# Substitutions in an antibody Fv against a Jeotgalibaca cupin

The target is a cupin type-2 domain-containing protein from Jeotgalibaca. Its site combines hydrophobic strand residues, histidine-rich loops and an acidic stretch near the C-terminus.

Target sequence: MSEFVHQEDHFNPISDYSERAIAVYNDDLMAVKVRFNQLTDDRNMHQHMHQQLTYVVRGSFRFYKDDEEIVVKAGDSLLFEPHVRHGCIPLEVNSELFDIFTPMRDEFLDVTKSN

Starting Fv: VH: EVQLVESGGGLVQPGGSLRLSCAASGFTSRSQPMHWVRQAPGKGLEWVASIRLVRGRTYYADSVKGRFTISADTSKNTAYLQMNSLRAEDTAVYYCAREGRIDNYGDNLFFEYWGQGTLVTVSS VL: DIQMTQSPSSLSASVGDRVTITCRASQSIYDALAWYQQKPGKAPKLLIYSADKLLSGVPSRFSGSRSGTDFTLTISSLQPEDFATYYCQQYADYSLTFGQGTKVEIK

Numbering is sequential along each chain, not by an antibody scheme. All structures and effects come from computational prediction, and none is measured.

At the start, heavy-chain CDR-H3 lies against target I14, N44 to M49 and R105. Heavy-chain R52 and R55 pair with target D106 and D27, while the light chain meets target M45, M49, H83 and R85. Each round alters the working design, the best one so far.

## Round 1: heavy-chain G106L

Predicted affinity falls sharply with G106L. In CDR-H3, the glycine backbone hydrogen-bonds to target R105, whereas leucine yields no reliable pose. The loop may lack room for a branched side chain here.

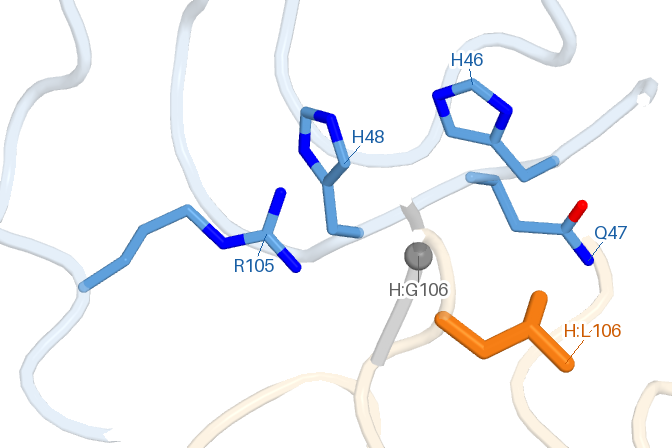
Heavy-chain G106L near target H46, Q47, H48 and R105, with the old side chain gray, the new one orange and target residues blue. Here and below, any dashes link polar atoms that lie close in one sampled model; the text counts only contacts that most of the models share.

## Round 2: heavy-chain R30I

Under R30I, the modelled interaction is strongly disfavoured. This CDR-H1 arginine has no stable target contact, yet the isoleucine variant cannot be placed with confidence. The contacts do not explain the drop.

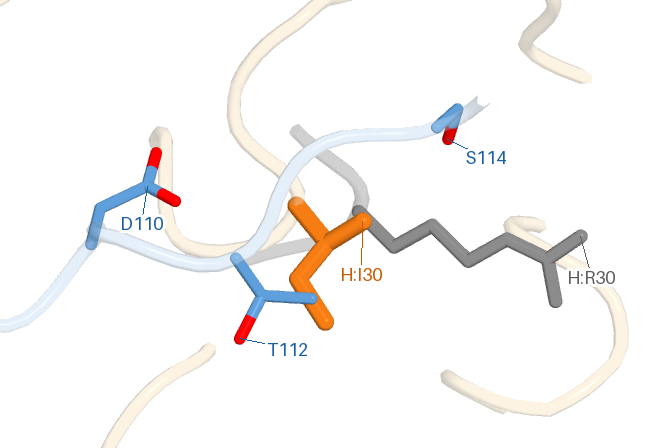
Heavy-chain R30I, overlaid on the earlier pose, near target D110, T112 and S114.

## Round 3: heavy-chain Y105W

The verdict on Y105W is improved predicted binding. The CDR-H3 tyrosine rests against target I14, N44 and H46 and hydrogen-bonds to S18. Tryptophan gives up that bond, keeps the packing and the backbone bond to target R105, and also reaches V34 and F36. Its larger ring probably fills a hydrophobic recess better. Y105W enters the working design.

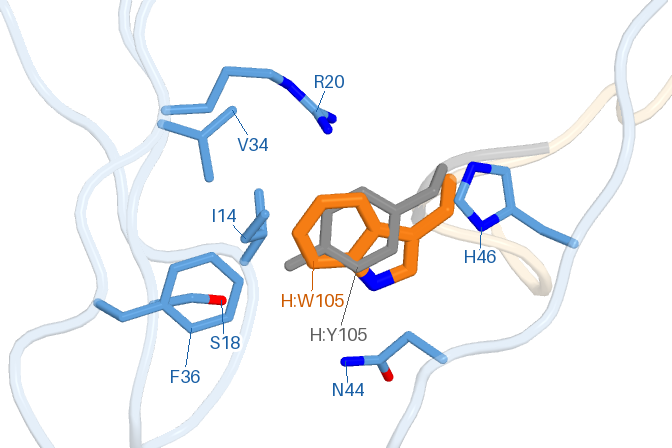
Heavy-chain Y105W among target I14, S18, R20, V34, F36, N44 and H46.

## Round 4: light-chain D93T

Benchmarked against the working design, D93T ranks lower for predicted binding. The CDR-L3 aspartate only grazes target M49, and threonine makes no lasting contact. Heavy-chain N104 gains packing on target I14, but light-chain Y94 and heavy-chain D107 lose theirs on M49, and light-chain A92 loses its backbone bond to H83. The aspartate may help shape the loop.

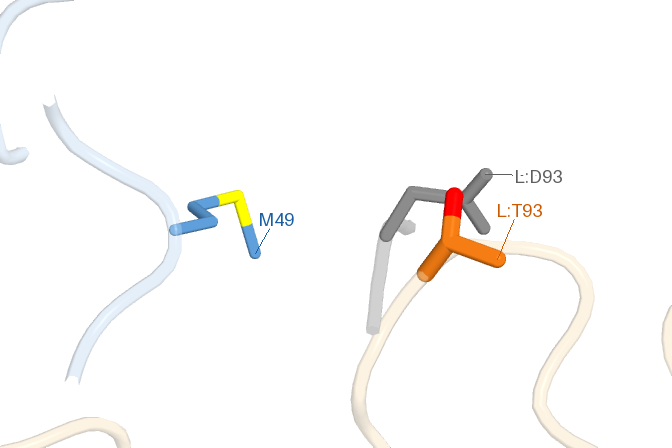
Light-chain D93T beside target M49.

## Round 5: heavy-chain G106Y

The expected effect of G106Y on affinity is severely detrimental. Glycine's backbone bond to target R105 gives way to a complex with no dependable pose. As with leucine, crowding is a plausible cause.

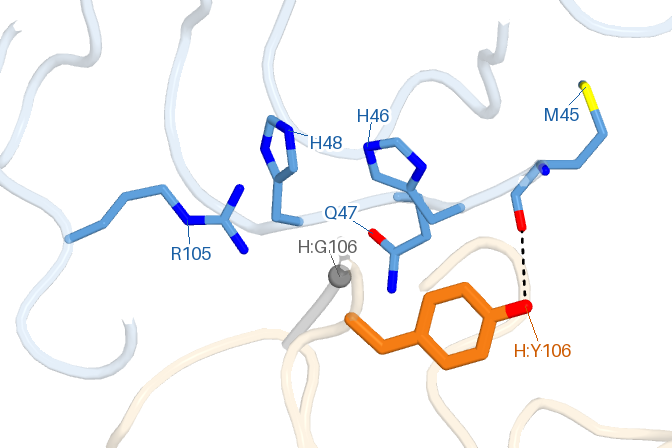
Heavy-chain G106Y near target M45, H46, Q47, H48 and R105.

## Round 6: heavy-chain W105G

Taken alone, W105G is predicted to bind far less tightly than the working design. The backbone bond to target R105 survives, but all the ring's packing disappears. Heavy-chain N104 trades its bonds to target I14 and R20 for bonds to N44 and H46, and heavy-chain D103 gains a salt bridge to R20. These polar contacts apparently cannot replace the ring.

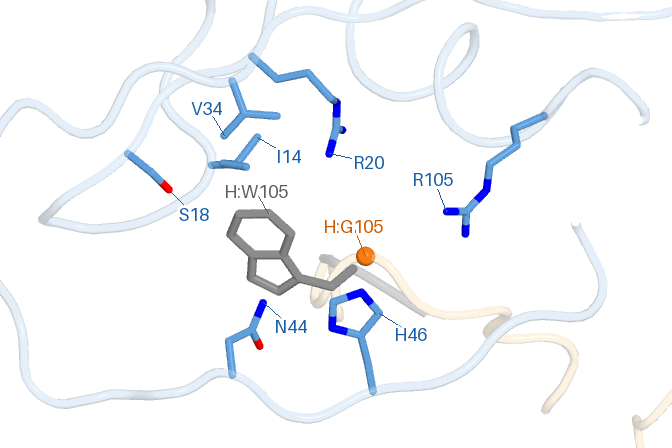
Heavy-chain W105G among target I14, S18, R20, V34, N44, H46 and R105.

## Round 7: heavy-chain W105L

With W105L, computed affinity is diminished. Leucine retains packing on target N44 and H46 and the backbone bond to R105, but misses I14, V34 and F36. Hydrophobicity seems insufficient without tryptophan's reach.

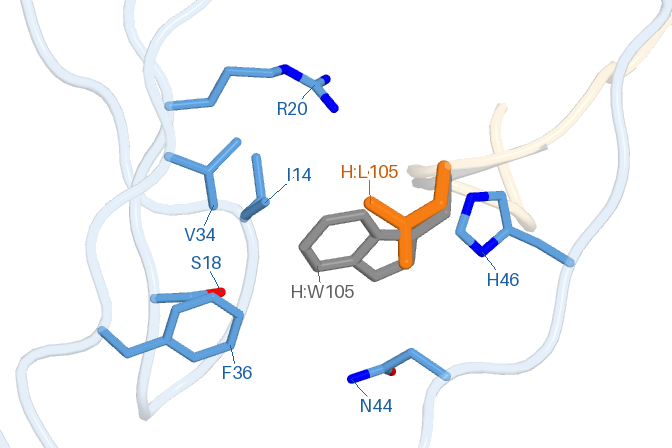
Heavy-chain W105L among target I14, S18, R20, V34, F36, N44 and H46.

## Round 8: heavy-chain G106S

Interaction with the target is predicted to be disfavoured under G106S. Serine merely brushes target H46, Q47 and R105, without glycine's backbone bond. Heavy-chain W105 also loses target F36, and light-chain K53 loses its bond to the M45 backbone. Even a small side chain costs something, suggesting a need for glycine's compactness or backbone freedom.

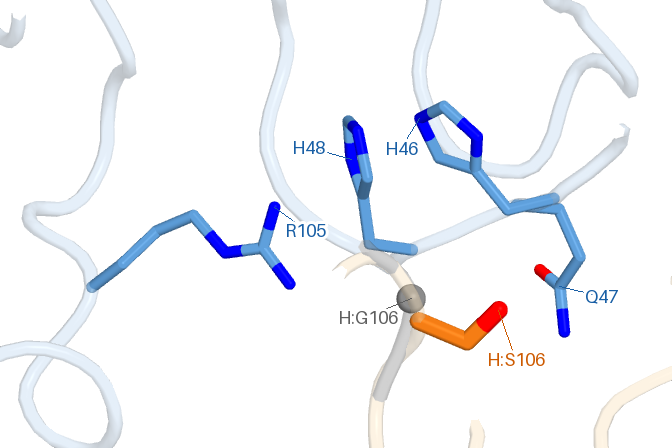
Heavy-chain G106S near target H46, Q47, H48 and R105.

## Round 9: heavy-chain S31T

For S31T, the verdict is essentially unchanged predicted binding. The CDR-H1 serine skims target D110, and threonine skims D110 and V111, while heavy-chain N104 gains packing on I14. The extra methyl group seems to matter little at this edge, and serine stays.

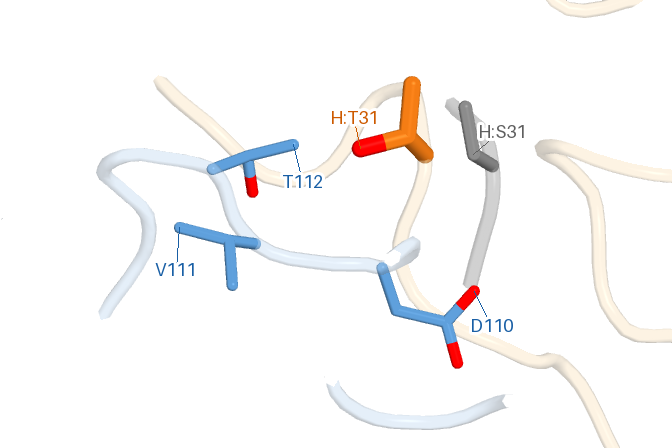
Heavy-chain S31T near target D110, V111 and T112.

## Round 10: heavy-chain R55G

R55G ranks far below the working design for modelled binding. This CDR-H2 arginine lies against target D27, M104 and L109 and forms salt bridges with D27 and D106. With glycine, no trustworthy pose emerges. Losing both the charge and the long aliphatic stem probably removes an anchor.

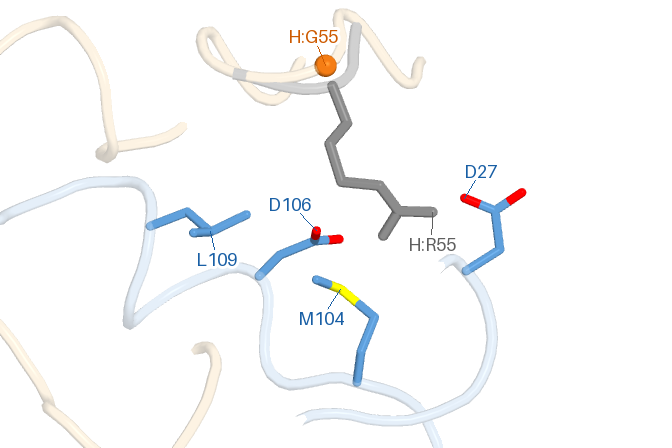
Heavy-chain R55G, overlaid on the earlier pose, near target D27, M104, D106 and L109.

## Round 11: light-chain A32V

The computed effect of A32V on affinity is detrimental. The CDR-L1 alanine has only a glancing contact with target Q47, whereas valine presses against Q47 and H83. Heavy-chain W105 gains a hydrogen bond to target N44, and heavy-chain D107 loses packing on M49. Despite the added contact, the branched side chain may nudge the interface out of its preferred fit.

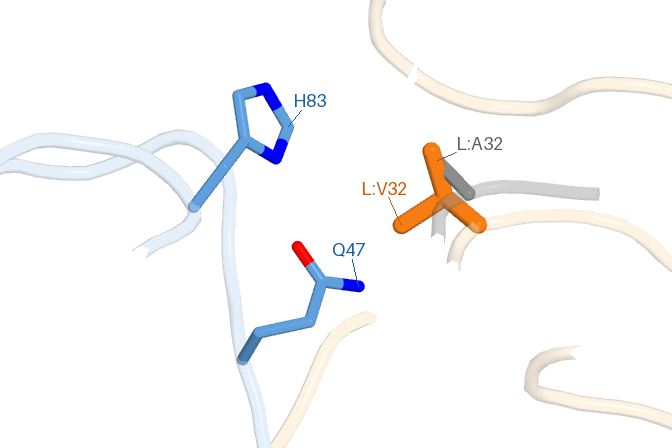
Light-chain A32V beside target Q47 and H83.

## Round 12: light-chain A92F

On its own, A92F is expected to bind more tightly than the working design. Phenylalanine keeps alanine's backbone bond from CDR-L3 to target H83 and adds packing against that histidine. Heavy-chain N104 gains packing on target I14, while heavy-chain R55 and D107 lose theirs on L109 and M49, respectively. The ring-to-ring contact plausibly outweighs those losses. A92F joins Y105W in the working design.

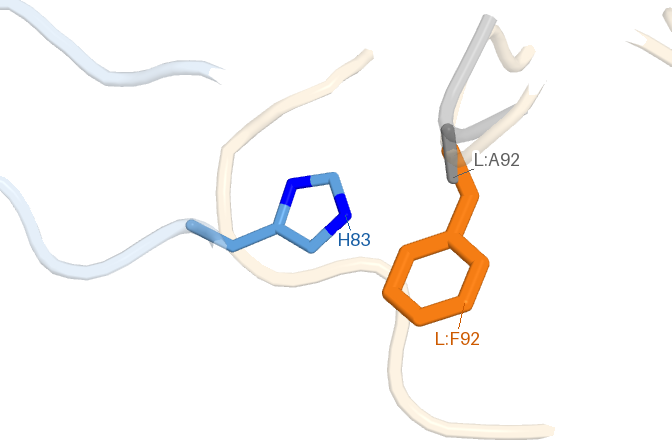
Light-chain A92F beside target H83.

## Round 13: heavy-chain W105H

Predicted affinity declines with W105H. Histidine keeps the backbone bond to target R105 and the packing on N44 and H46, and adds a hydrogen bond to N44. It loses target I14, V34 and F36, and heavy-chain N104 also stops packing on I14. A small polar ring appears to leave the recess underfilled.

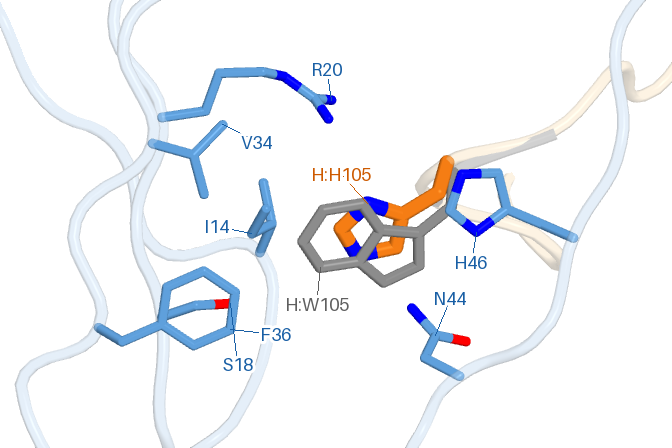
Heavy-chain W105H among target I14, S18, R20, V34, F36, N44 and H46.

## Round 14: heavy-chain N104K

Under N104K, the modelled interaction is favoured. Like asparagine, lysine at this CDR-H3 position rests on target I14 and bonds through its backbone to R20, but it drops the hydrogen bond to the I14 backbone. No new contact explains the gain, though positive charge might suit this acidic target. N104K is carried forward.

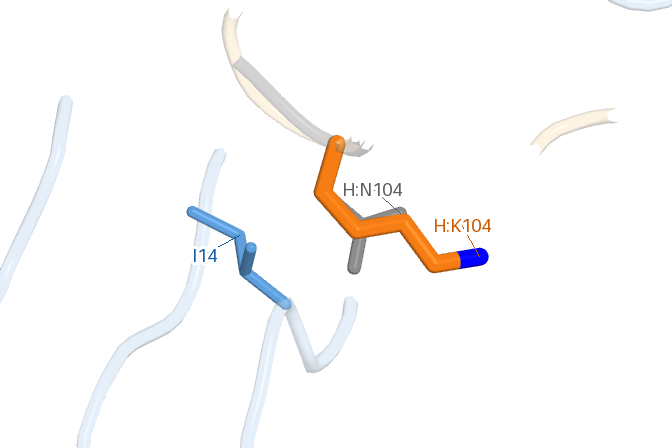
Heavy-chain N104K beside target I14.

## Round 15: heavy-chain R30I

The verdict on R30I in this background is about the same predicted binding. Arginine has no persistent contact, while isoleucine leans on target K113 to no clear benefit. Arginine stays. The contrast with round 2 suggests that the accumulated substitutions stabilize the pose, or that the earlier drop reflects prediction uncertainty.

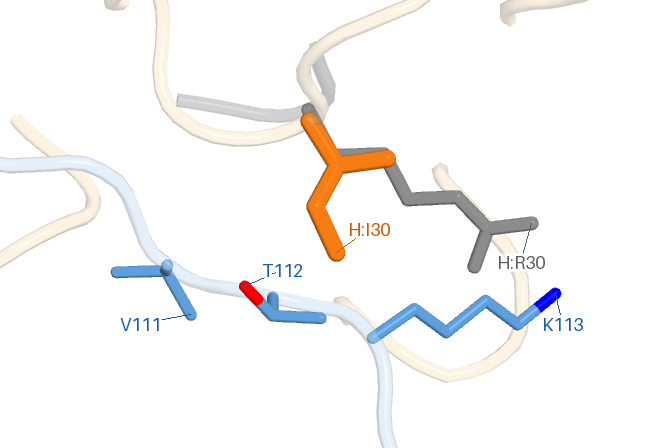
Heavy-chain R30I near target V111, T112 and K113.

## Round 16: light-chain A32G

Against the working design, A32G ranks about equally for computed binding. Both residues just graze target Q47, although light-chain F92 loses its backbone bond to H83. Alongside the valine result, this suggests that the position mainly needs to be small. Alanine is kept.

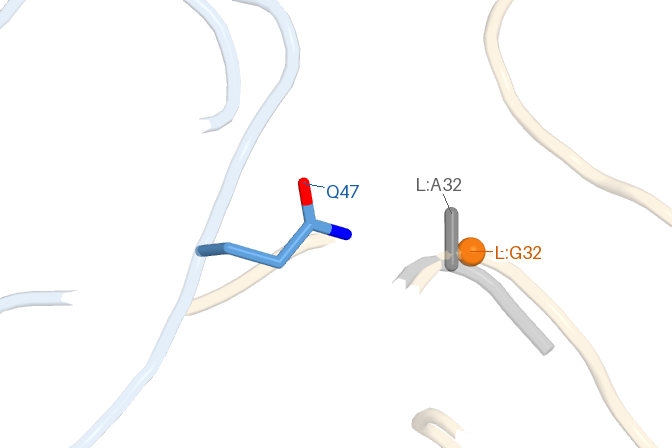
Light-chain A32G beside target Q47.

## Round 17: heavy-chain R52K

The predicted effect of R52K on affinity is unfavourable. The CDR-H2 arginine packs against target D106 and forms a salt bridge with it, while lysine scarcely reaches it. Heavy-chain W105 gains a hydrogen bond to target N44, which does not compensate. Since the charge is conserved, arginine's length and broad guanidinium group probably matter.

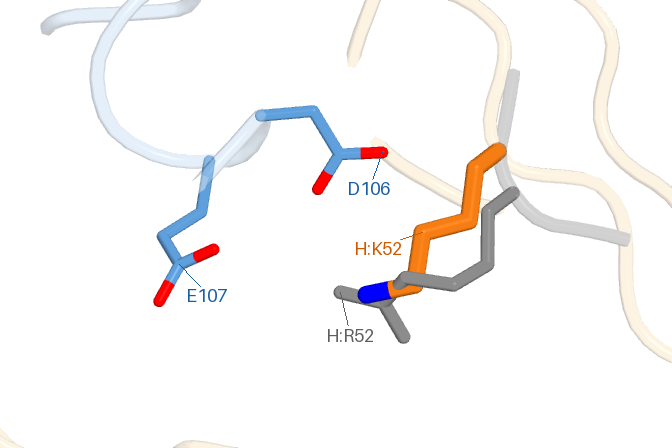
Heavy-chain R52K near target D106 and E107.

## The final design

The best design carries heavy-chain N104K+Y105W and light-chain A92F. Its predicted binding is far better than the start's, and its interface is modelled with confidence.

Final Fv: VH: EVQLVESGGGLVQPGGSLRLSCAASGFTSRSQPMHWVRQAPGKGLEWVASIRLVRGRTYYADSVKGRFTISADTSKNTAYLQMNSLRAEDTAVYYCAREGRIDKWGDNLFFEYWGQGTLVTVSS VL: DIQMTQSPSSLSASVGDRVTITCRASQSIYDALAWYQQKPGKAPKLLIYSADKLLSGVPSRFSGSRSGTDFTLTISSLQPEDFATYYCQQYFDYSLTFGQGTKVEIK

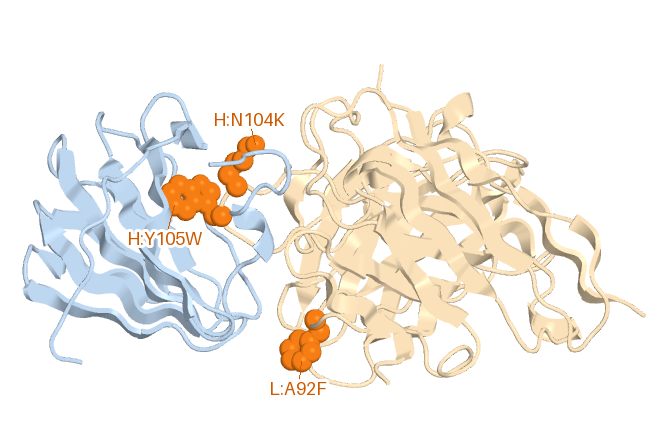
The final complex, with the target pale blue, the binder pale orange and side chains that differ from the start as orange spheres.

## What the predictions favour

The predictions favour a large aromatic at heavy-chain 105, with tryptophan spanning target I14, V34, F36, N44 and H46. Beside it, they prefer lysine to asparagine at heavy-chain 104, for unclear reasons, and glycine at 106, whose backbone bonds to target R105. Arginines at heavy-chain 52 and 55 suit target D106 and D27.

On the light chain, they favour phenylalanine at 92 against target H83, aspartate over threonine at 93, and alanine or glycine at 32. Heavy-chain D107 along target Q47 to M49 and the light-chain D31 salt bridge to R85 persist but are untested.

The changes to avoid are shrinking heavy-chain 105, adding a side chain at heavy-chain 106, replacing either CDR-H2 arginine and enlarging light-chain 32. The substitutions tried at heavy-chain 30 and 31 offer no predicted gain.